Student: One face of this target, a recombinase family protein from Dermacoccus, has a charged arginine next to a run of greasy helical residues. How does a nanobody handle that?
The target sequence is: MARPQVTTYGYARVSTDKQRASLDTQREALVSRGIEARHVYADVCSGAKKSRPEFDALVRAVDDGDVIVCSKIDRLGRTMFETMETVLDLAQRGVVVETDDMGVLDPHSAAGEAQINLMLAFAQFERRRLIERTNEGVARARAQGKKLGRPTKVTPSLRSAMIAAHESGMSISEIARLHGMSRDTVRRALSGSRPTP
The starting nanobody is: QVQLQESGGGLVQAGGSLRLSCAVSGSTLGIITMGWYRQAPGKQREFVASILVDGYTKYRDSVKGRFTISRDNAKNTVYLQMNSLKPEDTAVYYCNAERYRGRYHKGEYEYWGQGTQVTVSS

The two are predicted to dock like this:
Amino acid sequence: MARPQVTTYGYARVSTDKQRASLDTQREALVSRGIEARHVYADVCSGAKKSRPEFDALVRAVDDGDVIVCSKIDRLGRTMFETMETVLDLAQRGVVVETDDMGVLDPHSAAGEAQINLMLAFAQFERRRLIERTNEGVARARAQGKKLGRPTKVTPSLRSAMIAAHESGMSISEIARLHGMSRDTVRRALSGSRPTP
Amino acid sequence: QVQLQESGGGLVQAGGSLRLSCAVSGSTLGIITMGWYRQAPGKQREFVASILVDGYTKYRDSVKGRFTISRDNAKNTVYLQMNSLKPEDTAVYYCNAERYRGRYHKGEYEYWGQGTQVTVSS
């Protein structure tokens, strides 16, 4: 039995434990906007610790039509692409993300879909630039006589770069074009199997 | 769900031009790459051109300078302008789209059209 309820949640985050007063300020701002205190989730993400247990719980709790409010979009990820990945995952589930800096990212409207796709374009540009610099470094090492092999075969070093790019959200097609390989070669490299039926 | 419909194929003499269109229906949310592939009889499907969501384009070497991929976001349509056509360009041309593959997502990431025949006579 479905109950068409819309719940508004808040999310707050700071990068160090020293910033707990800032976290309390974020919590208070969310509550002052009408969000129930029990629906405000908050994380402290210090240096080497990458875990966001309250955000993970929030992602499990939200459903189609629910709203997540945060002060800045960068609360949702450590990089632009991670943030876009999070927004897209939420949007594909029908979750609305409201922010002060990027406005309302509502997957149920054409305007919201366009905003989310614009974010994807910016994030993709930044990620592609990073991958291109990595490939230049590998090409320079090969020119210096290092044993990296030619890109006609997928070397262990190249396979690792493909896996990292794919896990960061780069498509198989883009990985293939970036490295001058077929899509099937990239798929096999990501699976670890040799090209056999 | 994303559905792709190609059009614009046909018969053309060598040196001629054709413009392929790929109309996208359904939600475009998260589509990161659109592109064209082709398959000649008895051959494997091969990459022709792609355009990323940020506008970056890539081409198969044998079509560089002759083919241009473009996108009209207002019409949700991707185009392949094919100039200086050669008999070896004869193939069925397929539109392809890839959706961003998120960490938690289990649905389809890859979509194909039905194909449109391009035949270049000498």

Tutor: Every structure and outcome here is a computed prediction, untested by experiment. Numbering is sequential along each chain. That arginine is the target's Arg128, and the binder's Asp54, in CDR2, forms a salt bridge with it. CDR1 lies along the target's helix from Glu113 to Gln124, while CDR3 meets the helix carrying Glu85, Leu88 and Gln92.

Student: Take the start as our working design and compare it with Y56Q plus K58D, in CDR2. Which should bind more tightly?

Tutor: The working design, by prediction. Gln56 hydrogen-bonds to the target's Arg128 where tyrosine rested against it, and Asp58 gains a salt bridge to the target's Arg183. But the binder's Ser27 and Thr28 lose their hydrogen bonds to the target's Glu113 and Asn117, which may outweigh the gains.

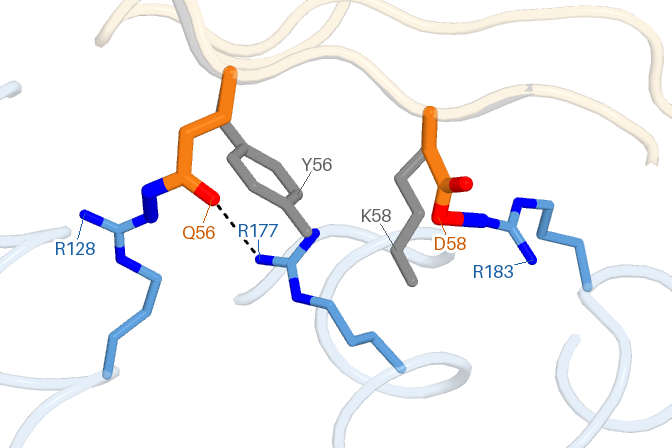
Y56Q and K58D near the target's Arg128 and Arg183, with the old binder laid onto the new pose, old side chains gray, new ones orange and target residues blue. The close-ups each come from a single predicted structure, whose polar contacts are dashed; the discussion ignores those that don't recur across predictions.

Student: What is expected from L29M in CDR1 with Y104K in CDR3?

Tutor: Probably diminished binding. Leu29 nestled among the target's Ala91, Gln92, Glu113 and Ile116, and Tyr104 touched its Asp89. The variant has no reliable placement, so I cannot say which mutation is responsible.

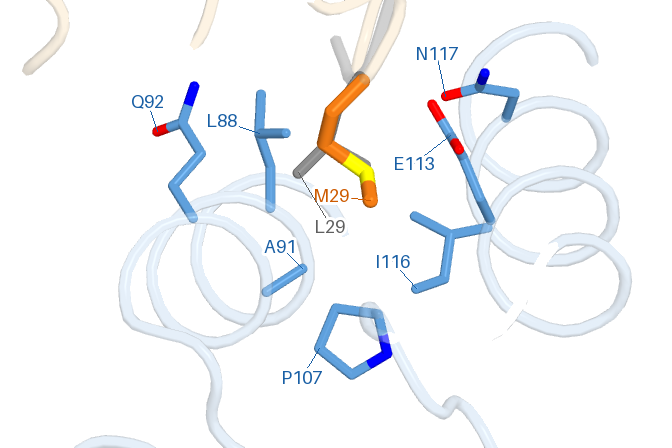
L29M near the target's Ala91, Gln92, Glu113 and Ile116.

Student: Is S50P in CDR2 with Y100L in CDR3 a worse binder?

Tutor: No, it is predicted to be equivalent. Position 50 makes no lasting contact either way. Leu100 keeps tyrosine's packing on the target's Glu85 and Leu88, loses Phe81 and Met84, and adds a backbone hydrogen bond to Gln92. The binder shifts, apparently trading CDR1 hydrogen bonds for contacts further along the helix. The working design stays.

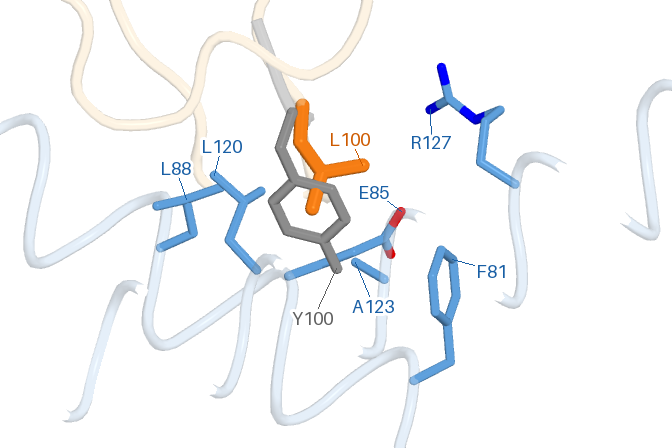
Y100L near the target's Phe81, Glu85 and Leu88, with the old binder laid onto the new pose.

Student: Do D54E and Y100R make it stick better?

Tutor: No, predicted binding is far worse, with no dependable pose. Besides its salt bridge, Asp54 lay against the target's Ala121 and Phe125 and hydrogen-bonded to the latter's backbone. Glutamate may be too long for that fit, and arginine may suit Tyr100's partly greasy surroundings poorly.

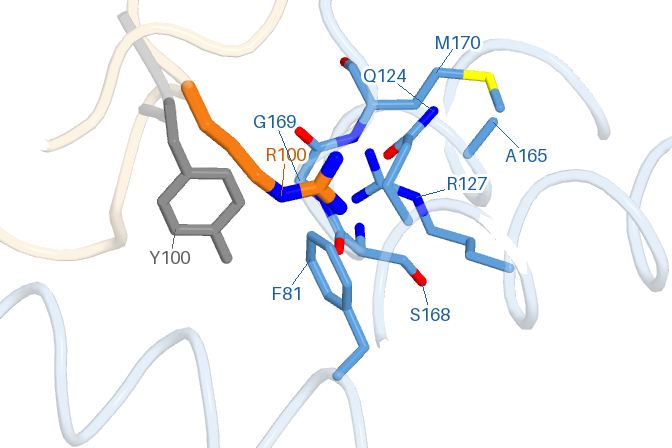
Y100R laid onto the earlier pose, with the target's Phe81, Gln124 and Arg127.

Student: Between E98R with H105Y, both in CDR3, and the working design, which comes out ahead?

Tutor: The variant is predicted to bind more tightly and becomes the working design. Position 98 has no steady contact before or after. Tyr105 packs against the target's Gln92, where histidine made a hydrogen bond. The broader ring may help, but the mutations are not separated.

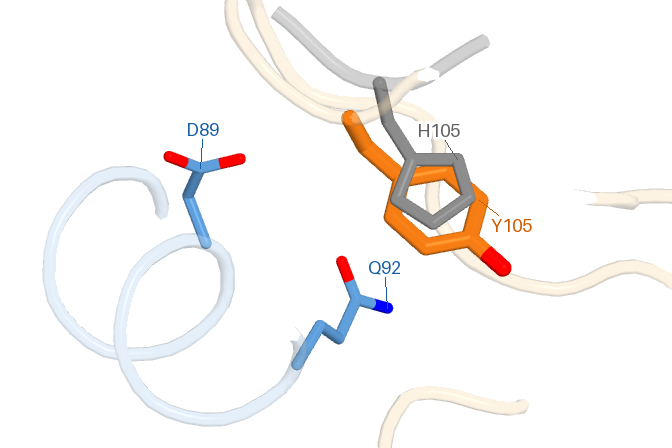
H105Y beside the target's Asp89 and Gln92.

Student: What should we expect from R98E with Y100F?

Tutor: Probably unchanged binding, so we keep the working design. Position 98 still makes no steady contact. Phe100 lacks the hydroxyl for tyrosine's hydrogen bond to the target's Glu85, but in a shifted pose it covers Glu85, Leu88 and Leu120, and its backbone bonds to Gln92. The hydroxyl seems dispensable.

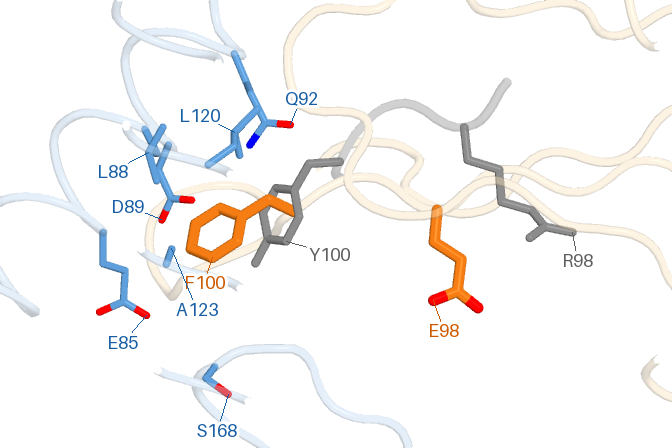
Y100F and R98E, with the target's Glu85, Leu88, Gln92 and Leu120.

Student: Is L29F alone worse at binding?

Tutor: Yes, far worse in the prediction, and no convincing complex emerges. Leu29 sat between the target's two helices, touching Leu88, Ala91, Gln92, Glu113 and Ile116. A rigid ring is probably the wrong shape for that space.

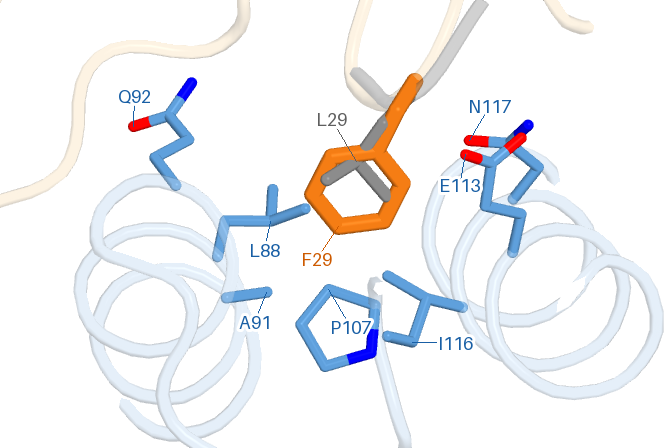
L29F among the target's Leu88, Ala91, Gln92 and Ile116.

Student: Do R103L and Y104V, in CDR3, improve the grip?

Tutor: No, they are predicted to weaken it. Leu103 removes a positive charge near the target's Arg52, but also loses the backbone hydrogen bond to Glu85 and makes no stable contact. Val104 still touches the target's Asp89. Greasy side chains may offer little to this acidic patch.

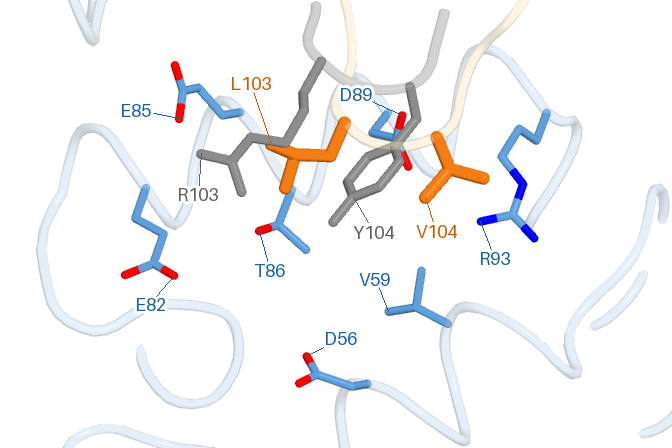
R103L and Y104V near the target's Glu85 and Asp89.

Student: Set S27Y, in CDR1, with Y100K against the working design. Which is favored?

Tutor: The working design, by a wide predicted margin, and the variant cannot be placed confidently. Ser27 hydrogen-bonded to the target's Glu113, while Tyr100 covered Phe81, Glu85 and Leu88. Like arginine, lysine may be a poor cover for that surface, though neither is tried alone.

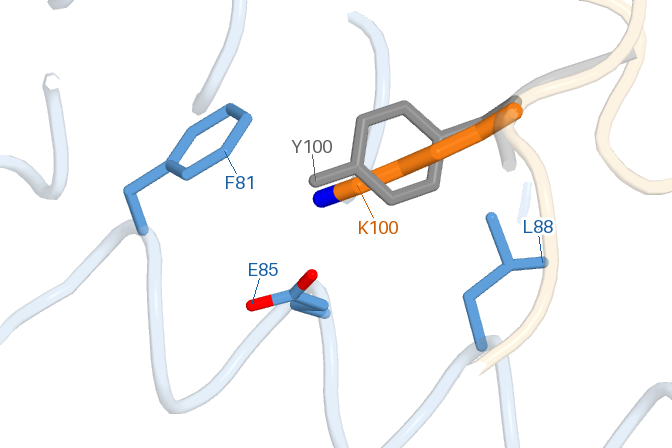
Y100K laid onto the earlier pose, with the target's Phe81, Glu85 and Leu88.

Student: What is the outlook for S27N with D54K?

Tutor: Probably greatly diminished binding, without a trustworthy pose. Lysine would put a positive charge where Asp54 paired with the target's Arg128, so repulsion is plausible. Disturbing Ser27's bond to the target's Glu113 could also contribute.

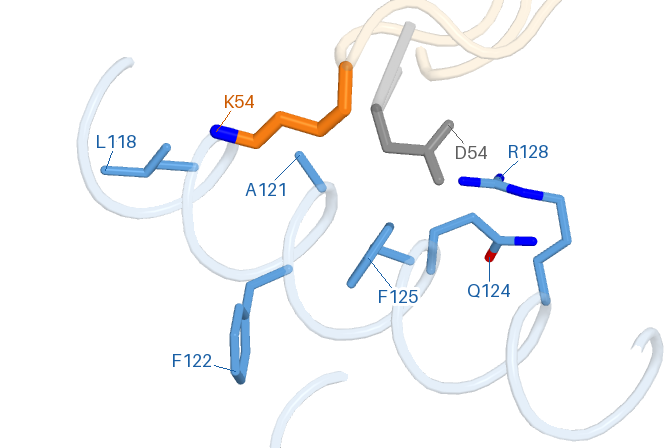
D54K laid onto the earlier pose, with the target's Ala121, Phe125 and Arg128.

Student: Do G30V and I32N, in CDR1, make a worse binder?

Tutor: Yes, much worse by prediction, with no settled pose. Gly30's backbone bonded to the target's Asn117, and Ile32 lay on its Leu120. Polar asparagine may spoil that hydrophobic contact, or valine, branched close to the backbone, may strain the loop.

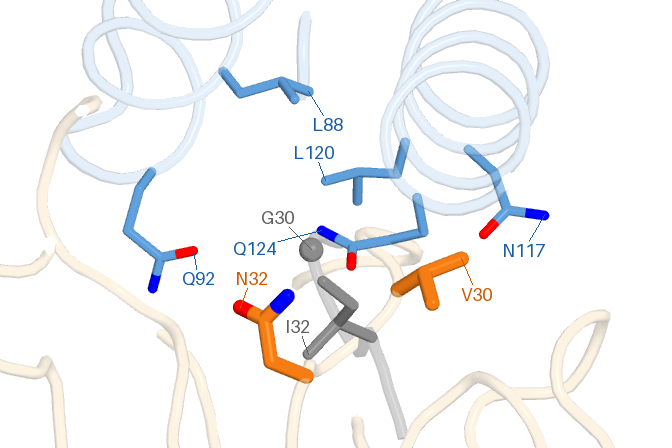
G30V and I32N near the target's Asn117, Leu120 and Gln124.

Student: Do S27H and R103H help it hold on?

Tutor: No, predicted binding stays roughly where it was, as does the working design. The pose shifts: His27 bonds to the target's Gln92 backbone instead of Glu113, and the backbone at position 103 switches from the target's Glu85 to Asp89. These look like even exchanges.

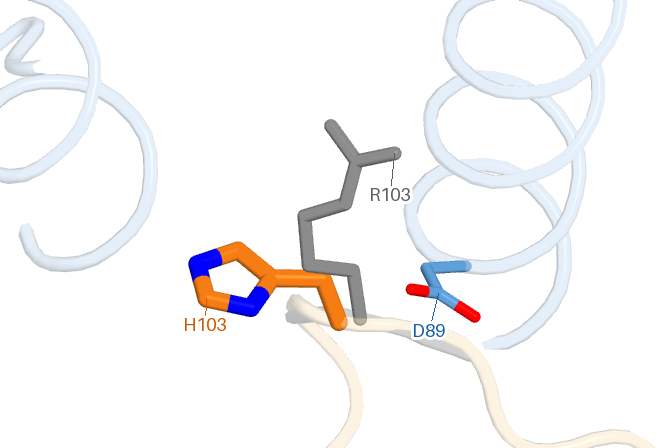
R103H beside the target's Asp89, with the old binder laid onto the new pose.

Student: Compare G30L with the working design. Which binds more tightly?

Tutor: The variant is predicted to, and we carry it forward. Leu30 keeps the backbone hydrogen bond to the target's Asn117 and adds side-chain packing against it. The binder's Leu29 lets go of the target's Leu88 and Ala91, and Tyr100 leaves Phe81. Leucine probably fills space that glycine left empty. Unlike valine, it branches away from the backbone, though valine came paired with I32N.

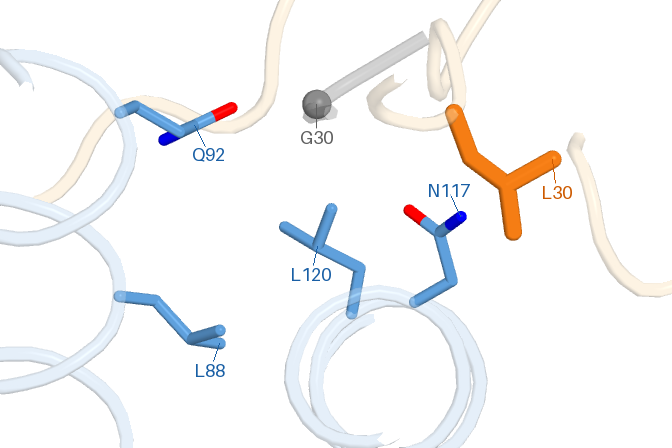
G30L among the target's Leu88, Gln92, Asn117 and Leu120.

Student: What is the expected result of M34I, in CDR1, with Y100W?

Tutor: Probably improved binding, and both join the working design. Position 34 has no steady target contact either way. Trp100 gives up tyrosine's hydrogen bond to the target's Glu85 and its contacts with Ala123 and Arg127. It keeps Glu85, Leu88, Leu120 and the backbone bond to Gln92, while spreading onto Asp89 and Gln92. The larger ring is a plausible explanation, but Ile34 could help indirectly.

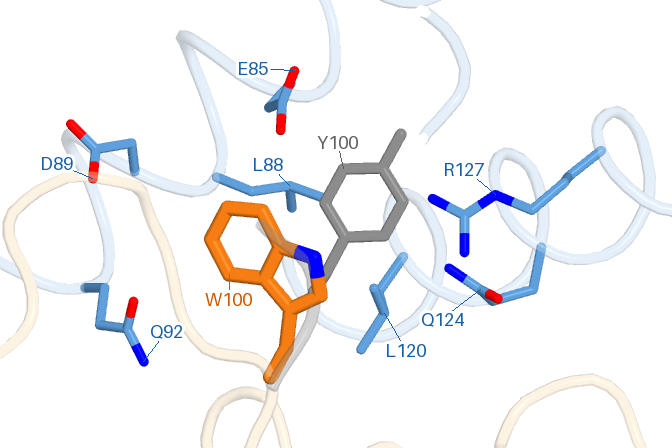
Y100W against the target's Glu85, Leu88, Asp89, Gln92 and Leu120.

Student: Is S27K with L29H worse?

Tutor: Yes, it is predicted to be. Despite its opposite charge, Lys27 does not take over serine's bond to the target's Glu113. His29 touches Glu113 but loses Ile116, perhaps being too polar, and the binder's Thr28 loses its backbone bond to the target's Asn117.

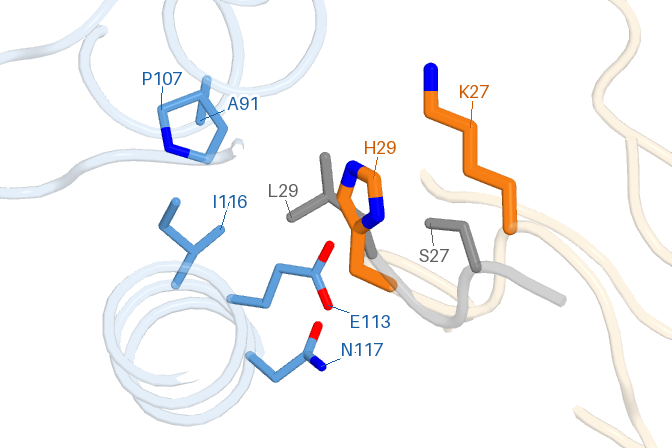
S27K and L29H near the target's Glu113, Ile116 and Asn117.

Student: Do Y56T and W100G strengthen binding?

Tutor: No, they are predicted to weaken it greatly, leaving no credible pose. Glycine removes the ring spanning the target's Leu88 and Leu120, and threonine removes the one lying against its Arg128. Either loss could matter.

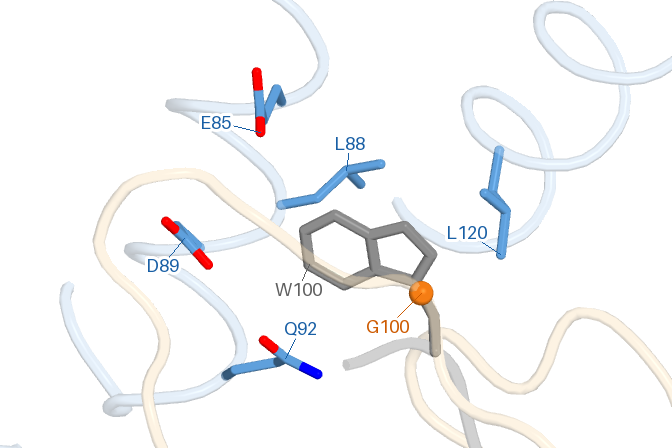
W100G near the target's Glu85, Leu88, Gln92 and Leu120.

Student: Which is stronger, D54N with W100L or the working design?

Tutor: The working design is predicted to be far stronger, and the variant's placement is uncertain. Neutral asparagine cannot form the salt bridge to the target's Arg128, and leucine offers less surface than tryptophan to Leu88 and Leu120. Leu100 was tolerated in an earlier background, which makes me suspect D54N, without proof.

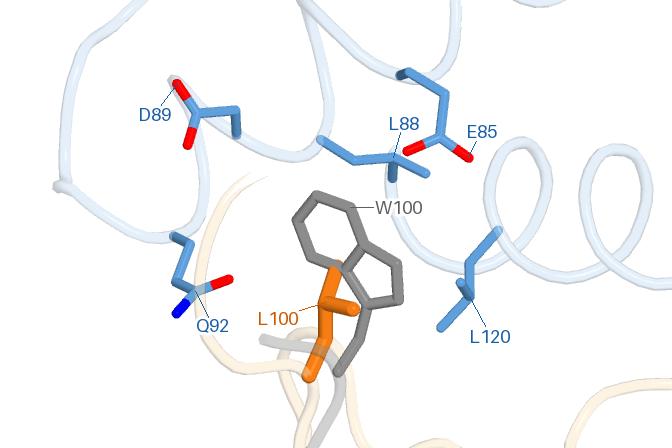
W100L near the target's Glu85, Leu88, Gln92 and Leu120.

Student: What is expected of L29A with R99K, in CDR3?

Tutor: Probably diminished binding. Ala29 still touches the target's Glu113 but seems too short for Ile116, and the binder's Thr28 again loses its backbone bond to the target's Asn117. Arg99 only grazed the target's Gln92, and Lys99 makes no steady contact.

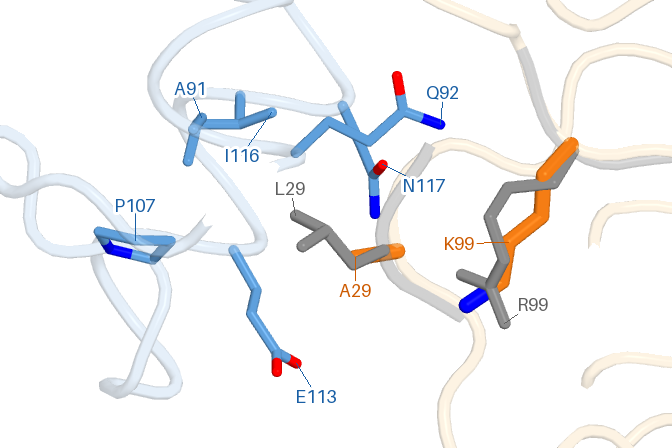
L29A and R99K, with the target's Gln92, Glu113, Ile116 and Asn117.

Student: Which design is best overall?

Tutor: The one carrying G30L, M34I, E98R, Y100W and H105Y. It is predicted to bind far better than the start, with moderate confidence in the interface.
Its sequence is: QVQLQESGGGLVQAGGSLRLSCAVSGSTLLIITIGWYRQAPGKQREFVASILVDGYTKYRDSVKGRFTISRDNAKNTVYLQMNSLKPEDTAVYYCNARRWRGRYYKGEYEYWGQGTQVTVSS

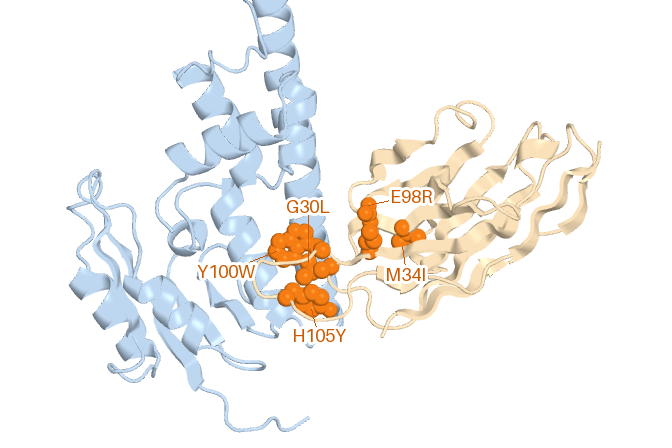
The whole final complex, with the target pale blue, the binder pale orange and side chains that differ from the start as orange spheres.

Student: So what does this target want from a binder?

Tutor: The predictions favor hydrophobic cover across its two helices, with polar anchors on either side. In the final model, the binder's Leu30 and Trp100 both rest on the target's Leu88, Gln92 and Leu120. The binder's Leu29 meets the target's Ile116, and its Ile32 and Val53 cover Leu120 and Gln124.

At one end, the binder's small, polar Ser27 and Thr28 bond to the target's Glu113 and Asn117. At the other, its Asp54 pairs with the target's Arg128, with Tyr56 alongside. In CDR3, the backbone bonds to the target's Asp89 and Gln92, and Tyr105 leans on Gln92.

The predictions argue against replacing the binder's Leu29 or Asp54, putting a positive charge or glycine at position 100, or making position 32 polar. Most of those warnings come from paired mutations, and only L29F stands on its own.